# Substitutions in a minibinder against an Oceanospirillales DUF600 protein

The target is a DUF600 domain-containing protein from Oceanospirillales.

Target sequence: MNYSKDELMQCICESMADSLPSNWQSAYMQASISGNELDANFRYTDSETETEKPFQPDNCIAPMNAAKELQALMKAEGNTWNTVTVRITSDGKFEVFTQ

Starting binder: MAELRIDDEGAIVVSGALRLGDQTLEITVRFPPPETEEQERRNRAIAAVVYALLARAAATDSPEILEEVREELQEILGANPELTIHLRLIPN

Every structure and outcome here is a computed prediction, and none has been tested experimentally.

## Step 1: G78Q and I85Q

The predicted effect of G78Q and I85Q on binding is neutral. In the binder's second helix, Q78 grazes target P21, Y44 and K53, where glycine only brushed K53. Position 85, on the fourth strand, touches the target lightly with either residue. Binder R88 gains a salt bridge to target D39 while binder H86 comes off target N41, changes that may offset each other. The starting design remains the current lead.

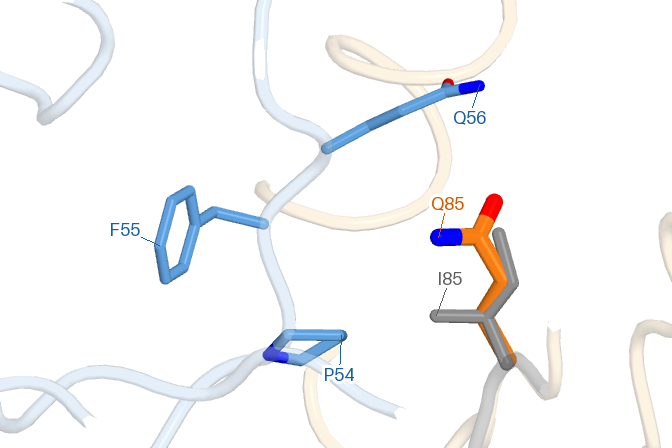
I85Q beside target P54, F55 and Q56, with the old side chain in gray, the new one in orange and target residues in blue. The close-ups each come from a single predicted structure, whose polar contacts are dashed; the description keeps to bonds found in a majority of the models.

## Step 2: E67R

After E67R, modelled binding remains comparable. This reverses a charge on the binder's second helix, but neither side chain keeps any contact with the target. Binder L89 loses its packing against target I61 at no evident cost. The substitution is not kept here.

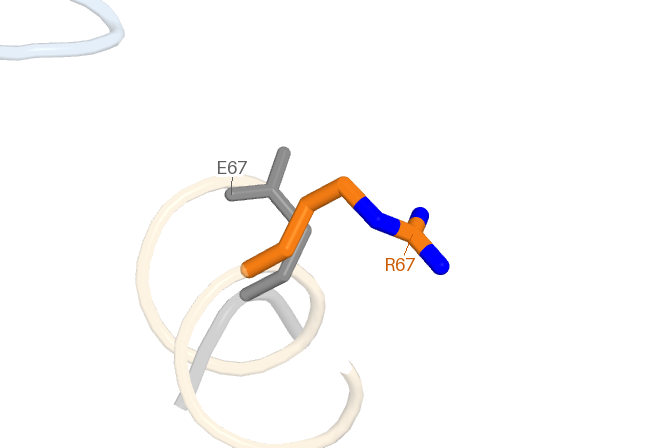
E67R, with no target residue near enough to be drawn.

## Step 3: L87Y

The computed grip of the L87Y variant neither tightens nor loosens. On the binder's fourth strand, L87 forms a backbone hydrogen bond with target A40 and rests against F42, C60 and M64. Tyrosine preserves all of this and adds packing and a hydrogen bond to target Q56. There seems to be room for a ring, but the added contacts bring no clear benefit, so leucine stays.

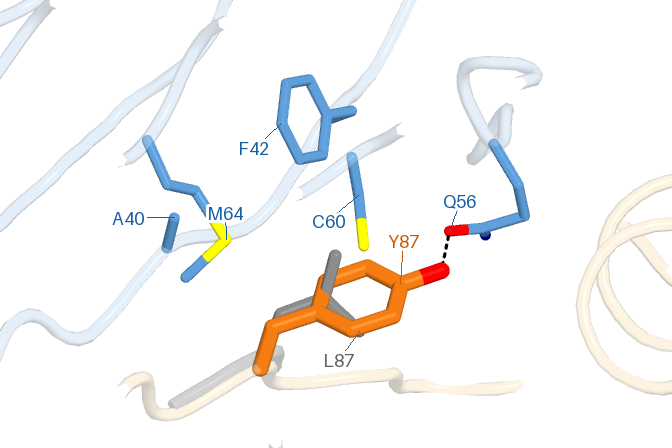
L87Y among target A40, F42, Q56, C60 and M64.

## Step 4: G16A, L20I and G78S

With G16A, L20I and G78S, the interface is predicted to bind better. The contacts do not show why. On the binder's second strand, position 16 stays clear of the target, and I20 leans on target I61 just as leucine did. In the second helix, S78 brushes target K53 as glycine did. Replacing two glycines may steady the binder's fold, but no single substitution can take the credit. All three enter the current lead.

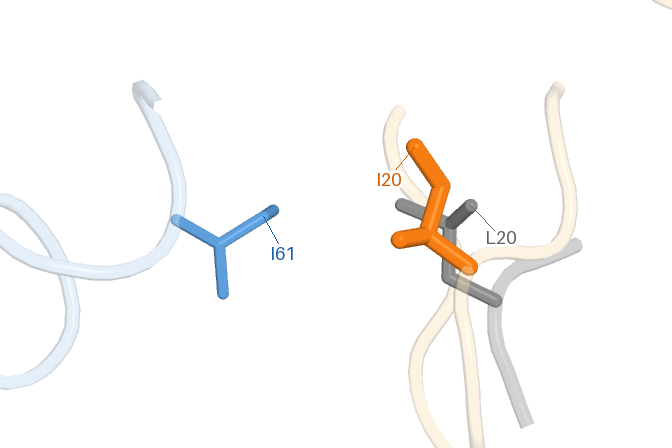
L20I next to target I61.

## Step 5: E67R

On this new background, the computed effect of E67R on binding is favorable. Position 67 still has no lasting contact with the target, but binder L77 now packs against target Q56, and binder R88 against target D39. The benefit is presumably indirect, and the contrast with step 2 suggests that it depends on the surrounding sequence. R67 is carried forward.

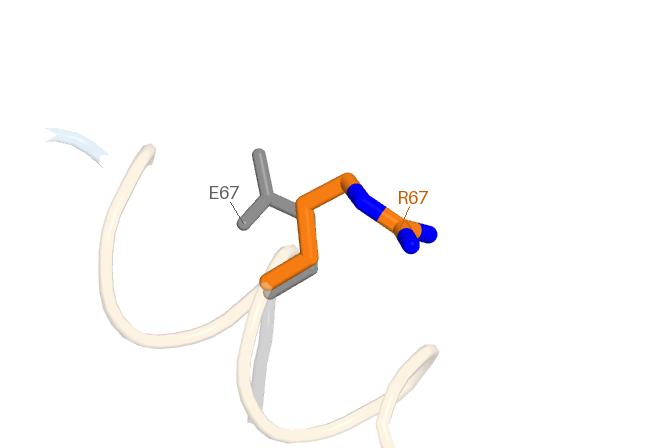
E67R on the binder, too far from the target for any of its residues to appear.

## Step 6: L25E

Predicted binding deteriorates sharply after L25E. In the current lead, this third-strand leucine sits against C60 and I61 of a target helix. The variant cannot be placed on the target reliably, so its contacts are unknown. A likely cause is the cost of stripping water from a carboxylate to press it onto a nonpolar surface. Leucine is retained.

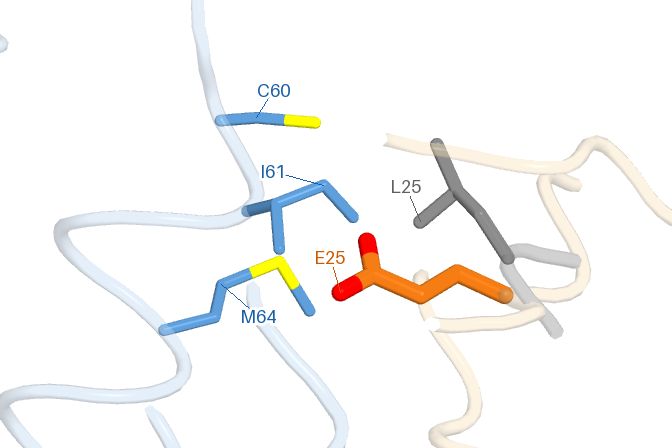
L25E overlaid on the current lead's pose, with target C60, I61 and M64.

## Step 7: Q23R

The modelled grip of the Q23R variant loosens. Glutamine, on the binder's third strand, hydrogen bonds to target N65, whereas arginine only skims I61 and N65. Binder L25, R88 and I90 also lose packing with target I61, D39 and E37 respectively, although binder L89 gains some with target L38. The shorter, neutral amide appears to suit N65 better, and Q23 stays.

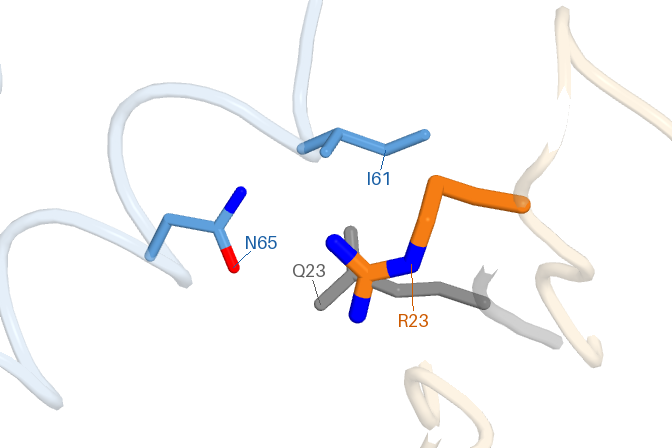
Q23R near target I61 and N65.

## Step 8: I85L and H86A

The variant with I85L and H86A is expected to bind better. Both lie on the binder's fourth strand. L85 packs against target Q56 as isoleucine did, while A86 gives up histidine's contact with target N41 and just grazes A40. Binder R88 gains a salt bridge to target D39, and binder L77 comes away from target Q56. The strand may settle more comfortably against the target, though the two contributions cannot be separated. Both join the current lead.

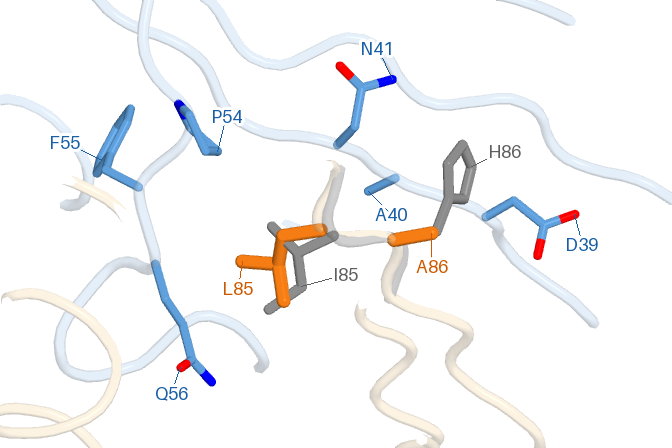
I85L and H86A with target D39 to N41 and P54 to Q56.

## Step 9: L73E

L73E has a favorable predicted effect on binding. Either residue at this second-helix position makes only glancing contact with target Q56. The gains lie nearby: binder R70 now hydrogen bonds to the backbone of Q56, and binder L87 packs against that same residue. One possibility is that the glutamate, about a helical turn from R70, helps orient the arginine. E73 is carried forward.

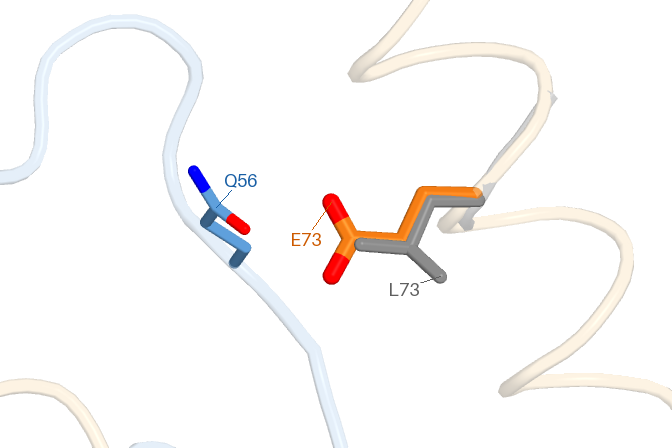
L73E beside target Q56.

## Step 10: L83K

After L83K, computed binding deteriorates greatly. This binder loop position only brushes target R43 and P54 before and after, and the one contact lost is the hydrogen bond from binder R70 to the backbone of target Q56. That hardly explains so large a drop. Leucine may support the binder's own structure in a way that a charged lysine cannot. The current lead is unchanged.

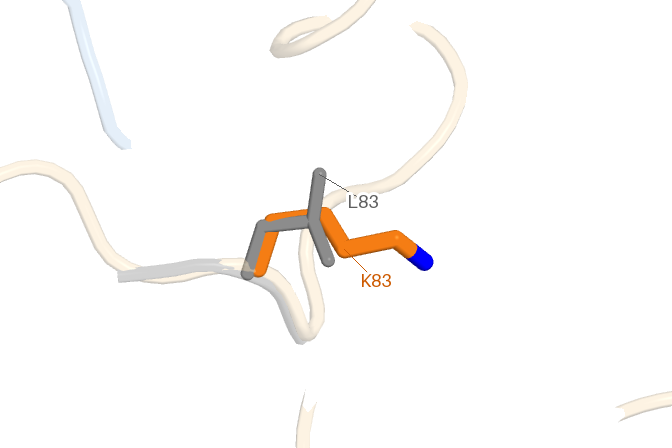
L83K, with no target residue within drawing distance.

## Step 11: L85F and L87M

With L85F and L87M, the predicted grip loosens drastically. On the fourth strand, F85 still lies against target Q56. M87 keeps the backbone bond to target A40 and the packing with F42, C60 and M64, but no longer packs against Q56. Binder R70 loses its bond to the Q56 backbone, while the backbone of binder P81 gains one to target R43. The bulky ring, the more flexible methionine or both could be responsible, and neither is kept.

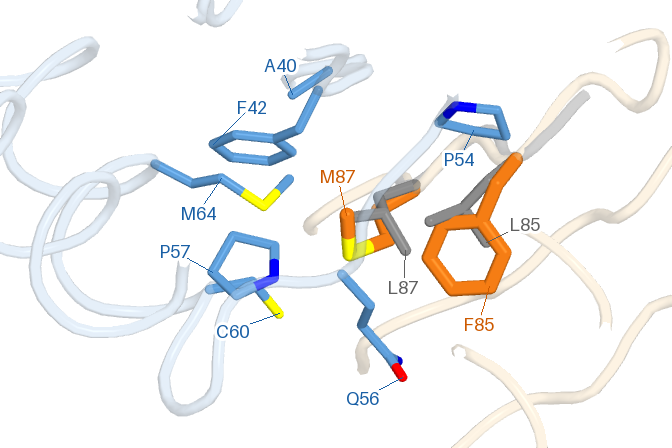
L85F and L87M with target residues including A40, F42, Q56, C60 and M64.

## Step 12: S78D

For the S78D variant, the modelled interface binds no differently. Serine in the binder's second helix lightly touches target Y44 and K53, and aspartate forms a hydrogen bond to Y44. Such a bond may do little more than replace those both groups would make with water. Serine stays.

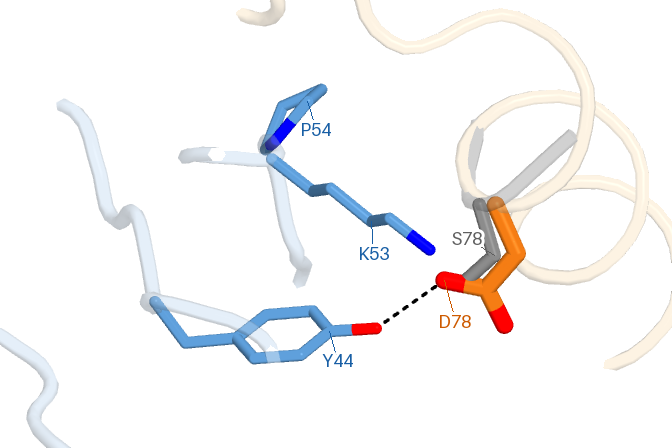
S78D near target Y44, K53 and P54.

## Step 13: L25M

The effect of L25M on predicted binding is detrimental. Methionine covers the same target residues as leucine, C60, I61 and M64, although binder R70 loses its bond to the backbone of target Q56. The penalty is smaller than with glutamate, which suggests that this third-strand site needs a nonpolar side chain and also prefers leucine's branched shape. L25 is retained.

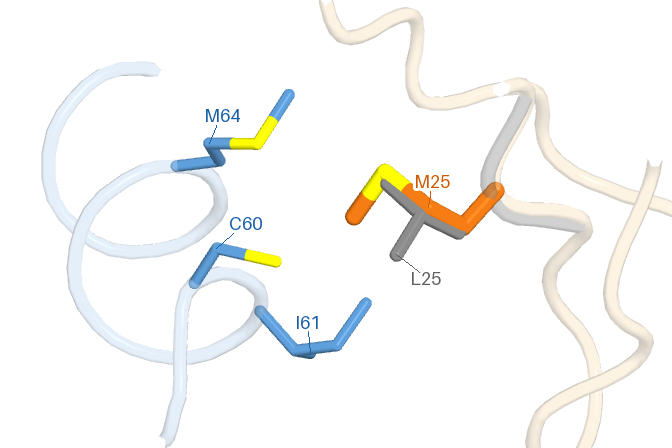
L25M against target C60, I61 and M64.

## Step 14: I27K, I46V and A86N

Computed binding remains comparable after I27K, I46V and A86N. Two faint contacts become hydrogen bonds: third-strand K27 to target Q56, and fourth-strand N86 to target D39. Position 46, in the binder's first helix, stays out of the interface. Binder E73 also bonds to target Q56, while binder L87 stops packing against it. The polar gains may be cancelled by desolvation and lost packing, and none of the substitutions is adopted.

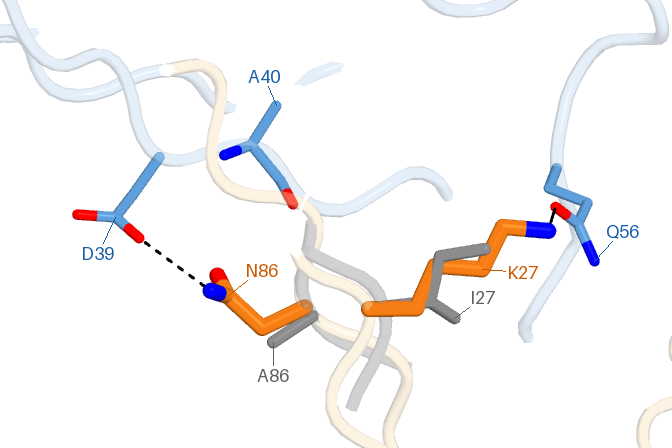
A86N and I27K with target D39, A40 and Q56.

## Step 15: A86G

The expected grip of the A86G variant is neither tighter nor looser. Glycine, like alanine, only grazes target A40, so the methyl group at this fourth-strand position seems to add little. The current lead keeps alanine.

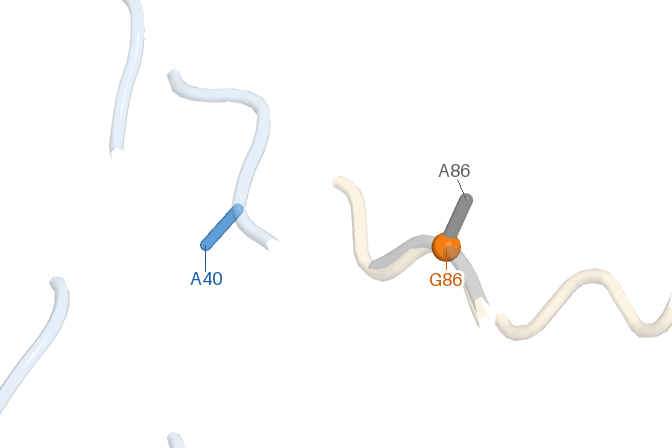
A86G next to target A40.

## Step 16: L85H and R88F

With L85H and R88F, the interface is predicted to bind far worse. On the fourth strand, H85 keeps the packing with target Q56 and adds a hydrogen bond to it. F88 spreads over target E37, L38 and D39 but forfeits the salt bridge to D39. Binder R70 shifts its hydrogen bond from the backbone of target Q56 to that of D58, and the backbone of binder S78 bonds to target K53. A nonpolar ring is plausibly a poor partner for two acidic residues, but this step alone cannot divide the blame. Both substitutions are dropped.

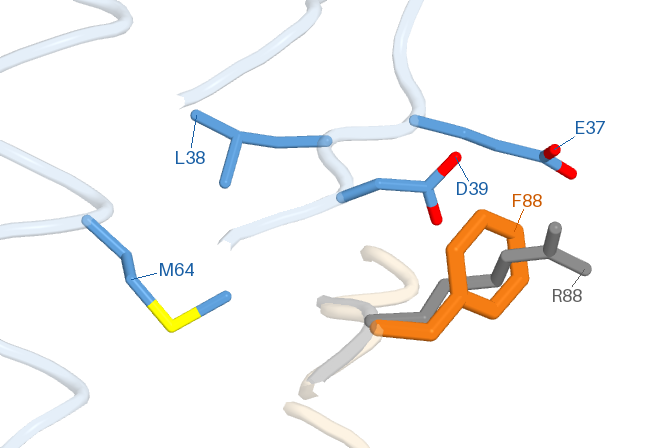
R88F with target E37, L38, D39 and M64.

## Step 17: R70Q

The modelled effect of R70Q on binding is neutral. From the second helix, glutamine still hydrogen bonds to the backbone of target Q56 and packs against D58, losing only the salt bridge to D58. The charge therefore looks dispensable when the other contacts survive. R70 stays in the current lead.

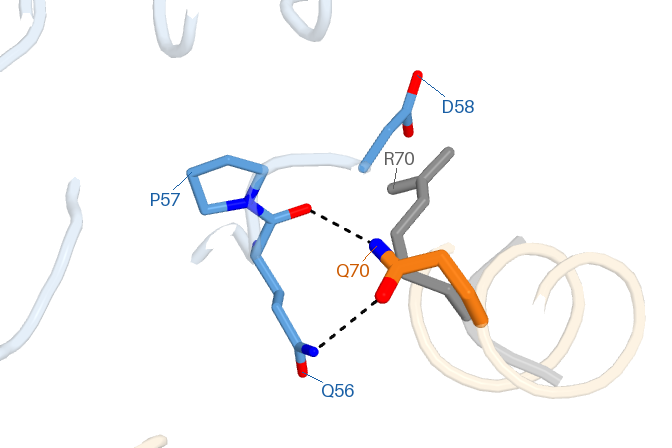
R70Q beside target Q56, P57 and D58.

## Step 18: L85H

After L85H alone, predicted binding deteriorates. Histidine again adds a hydrogen bond to target Q56 while keeping leucine's packing, and binder R70 again switches from the backbone of Q56 to that of D58. Glutamine was tolerated here in step 1, on an earlier background, so the ring's shape may matter more than its polarity. The drop is smaller than in step 16, implying that R88F adds harm in that pair. Leucine stays.

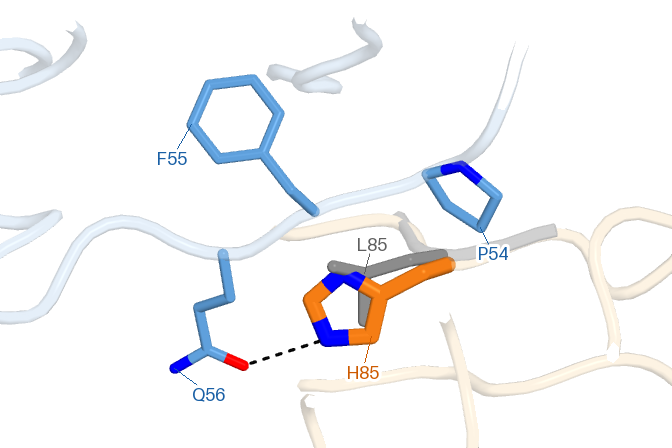
L85H near target P54, F55 and Q56.

## Step 19: Q74H

The Q74H variant is computed to bind no differently. In the binder's second helix, glutamine hydrogen bonds to the backbone of target P54 and Q56 and lies against F55. Histidine trades these contacts for packing with target P21, and binder R70 loses its salt bridge to target D58. The contacts do not explain why this costs so little. Q74 is retained.

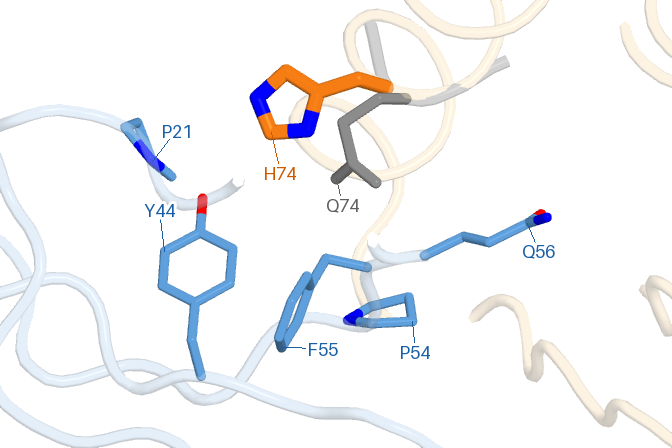
Q74H with target P21, Y44, P54, F55 and Q56.

## The best design and what this target favors

The best design is the lead from step 9, carrying G16A, L20I, E67R, L73E, G78S, I85L and H86A. It is predicted to bind far better than the starting binder, and its interface is modelled with confidence.

Final binder: MAELRIDDEGAIVVSAALRIGDQTLEITVRFPPPETEEQERRNRAIAAVVYALLARAAATDSPEILREVREEEQEILSANPELTLALRLIPN

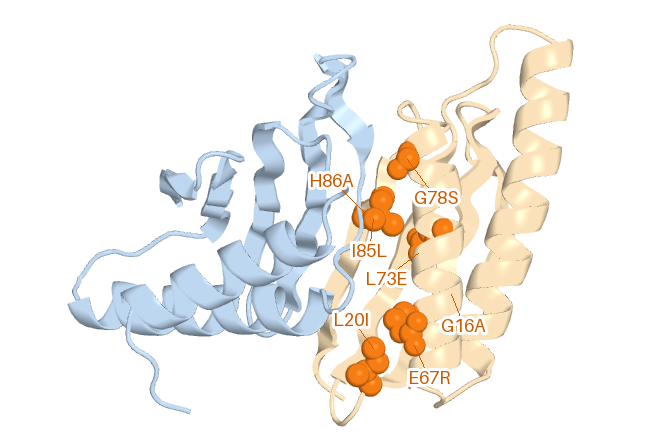
The final complex, with the target in pale blue, the binder in pale orange and side chains that differ from the start as orange spheres.

The predictions favor a binder strand that pairs with the target's, through backbone bonds from binder L87 and L89 to target A40 and L38. These leucines, with binder I20 and L25, cover the nonpolar patch formed by target F42, C60, I61 and M64. Leucine is the best of the residues tried at binder position 25, while 87 also accepts tyrosine.

Around that patch, the models favor binder Q23 facing target N65, L85 against target Q56, and R88 beside target D39. Binder position 70 can be arginine or glutamine, both of which reach the backbone of target Q56, a bond missing from several poorer variants. A small residue suffices at binder position 86. Binder R67, E73 and L83 are preferred despite having little or no direct contact.

The predictions argue against glutamate or methionine at binder position 25, arginine at 23, lysine at 83 and histidine at 85. Phenylalanine at 85 or 88 and methionine at 87 are suspect too, though each appears only in a paired substitution. Extra hydrogen bonds alone are a poor reason to keep a change, since those offered by Y87, D78, K27 and N86 come with no clear gain in predicted binding.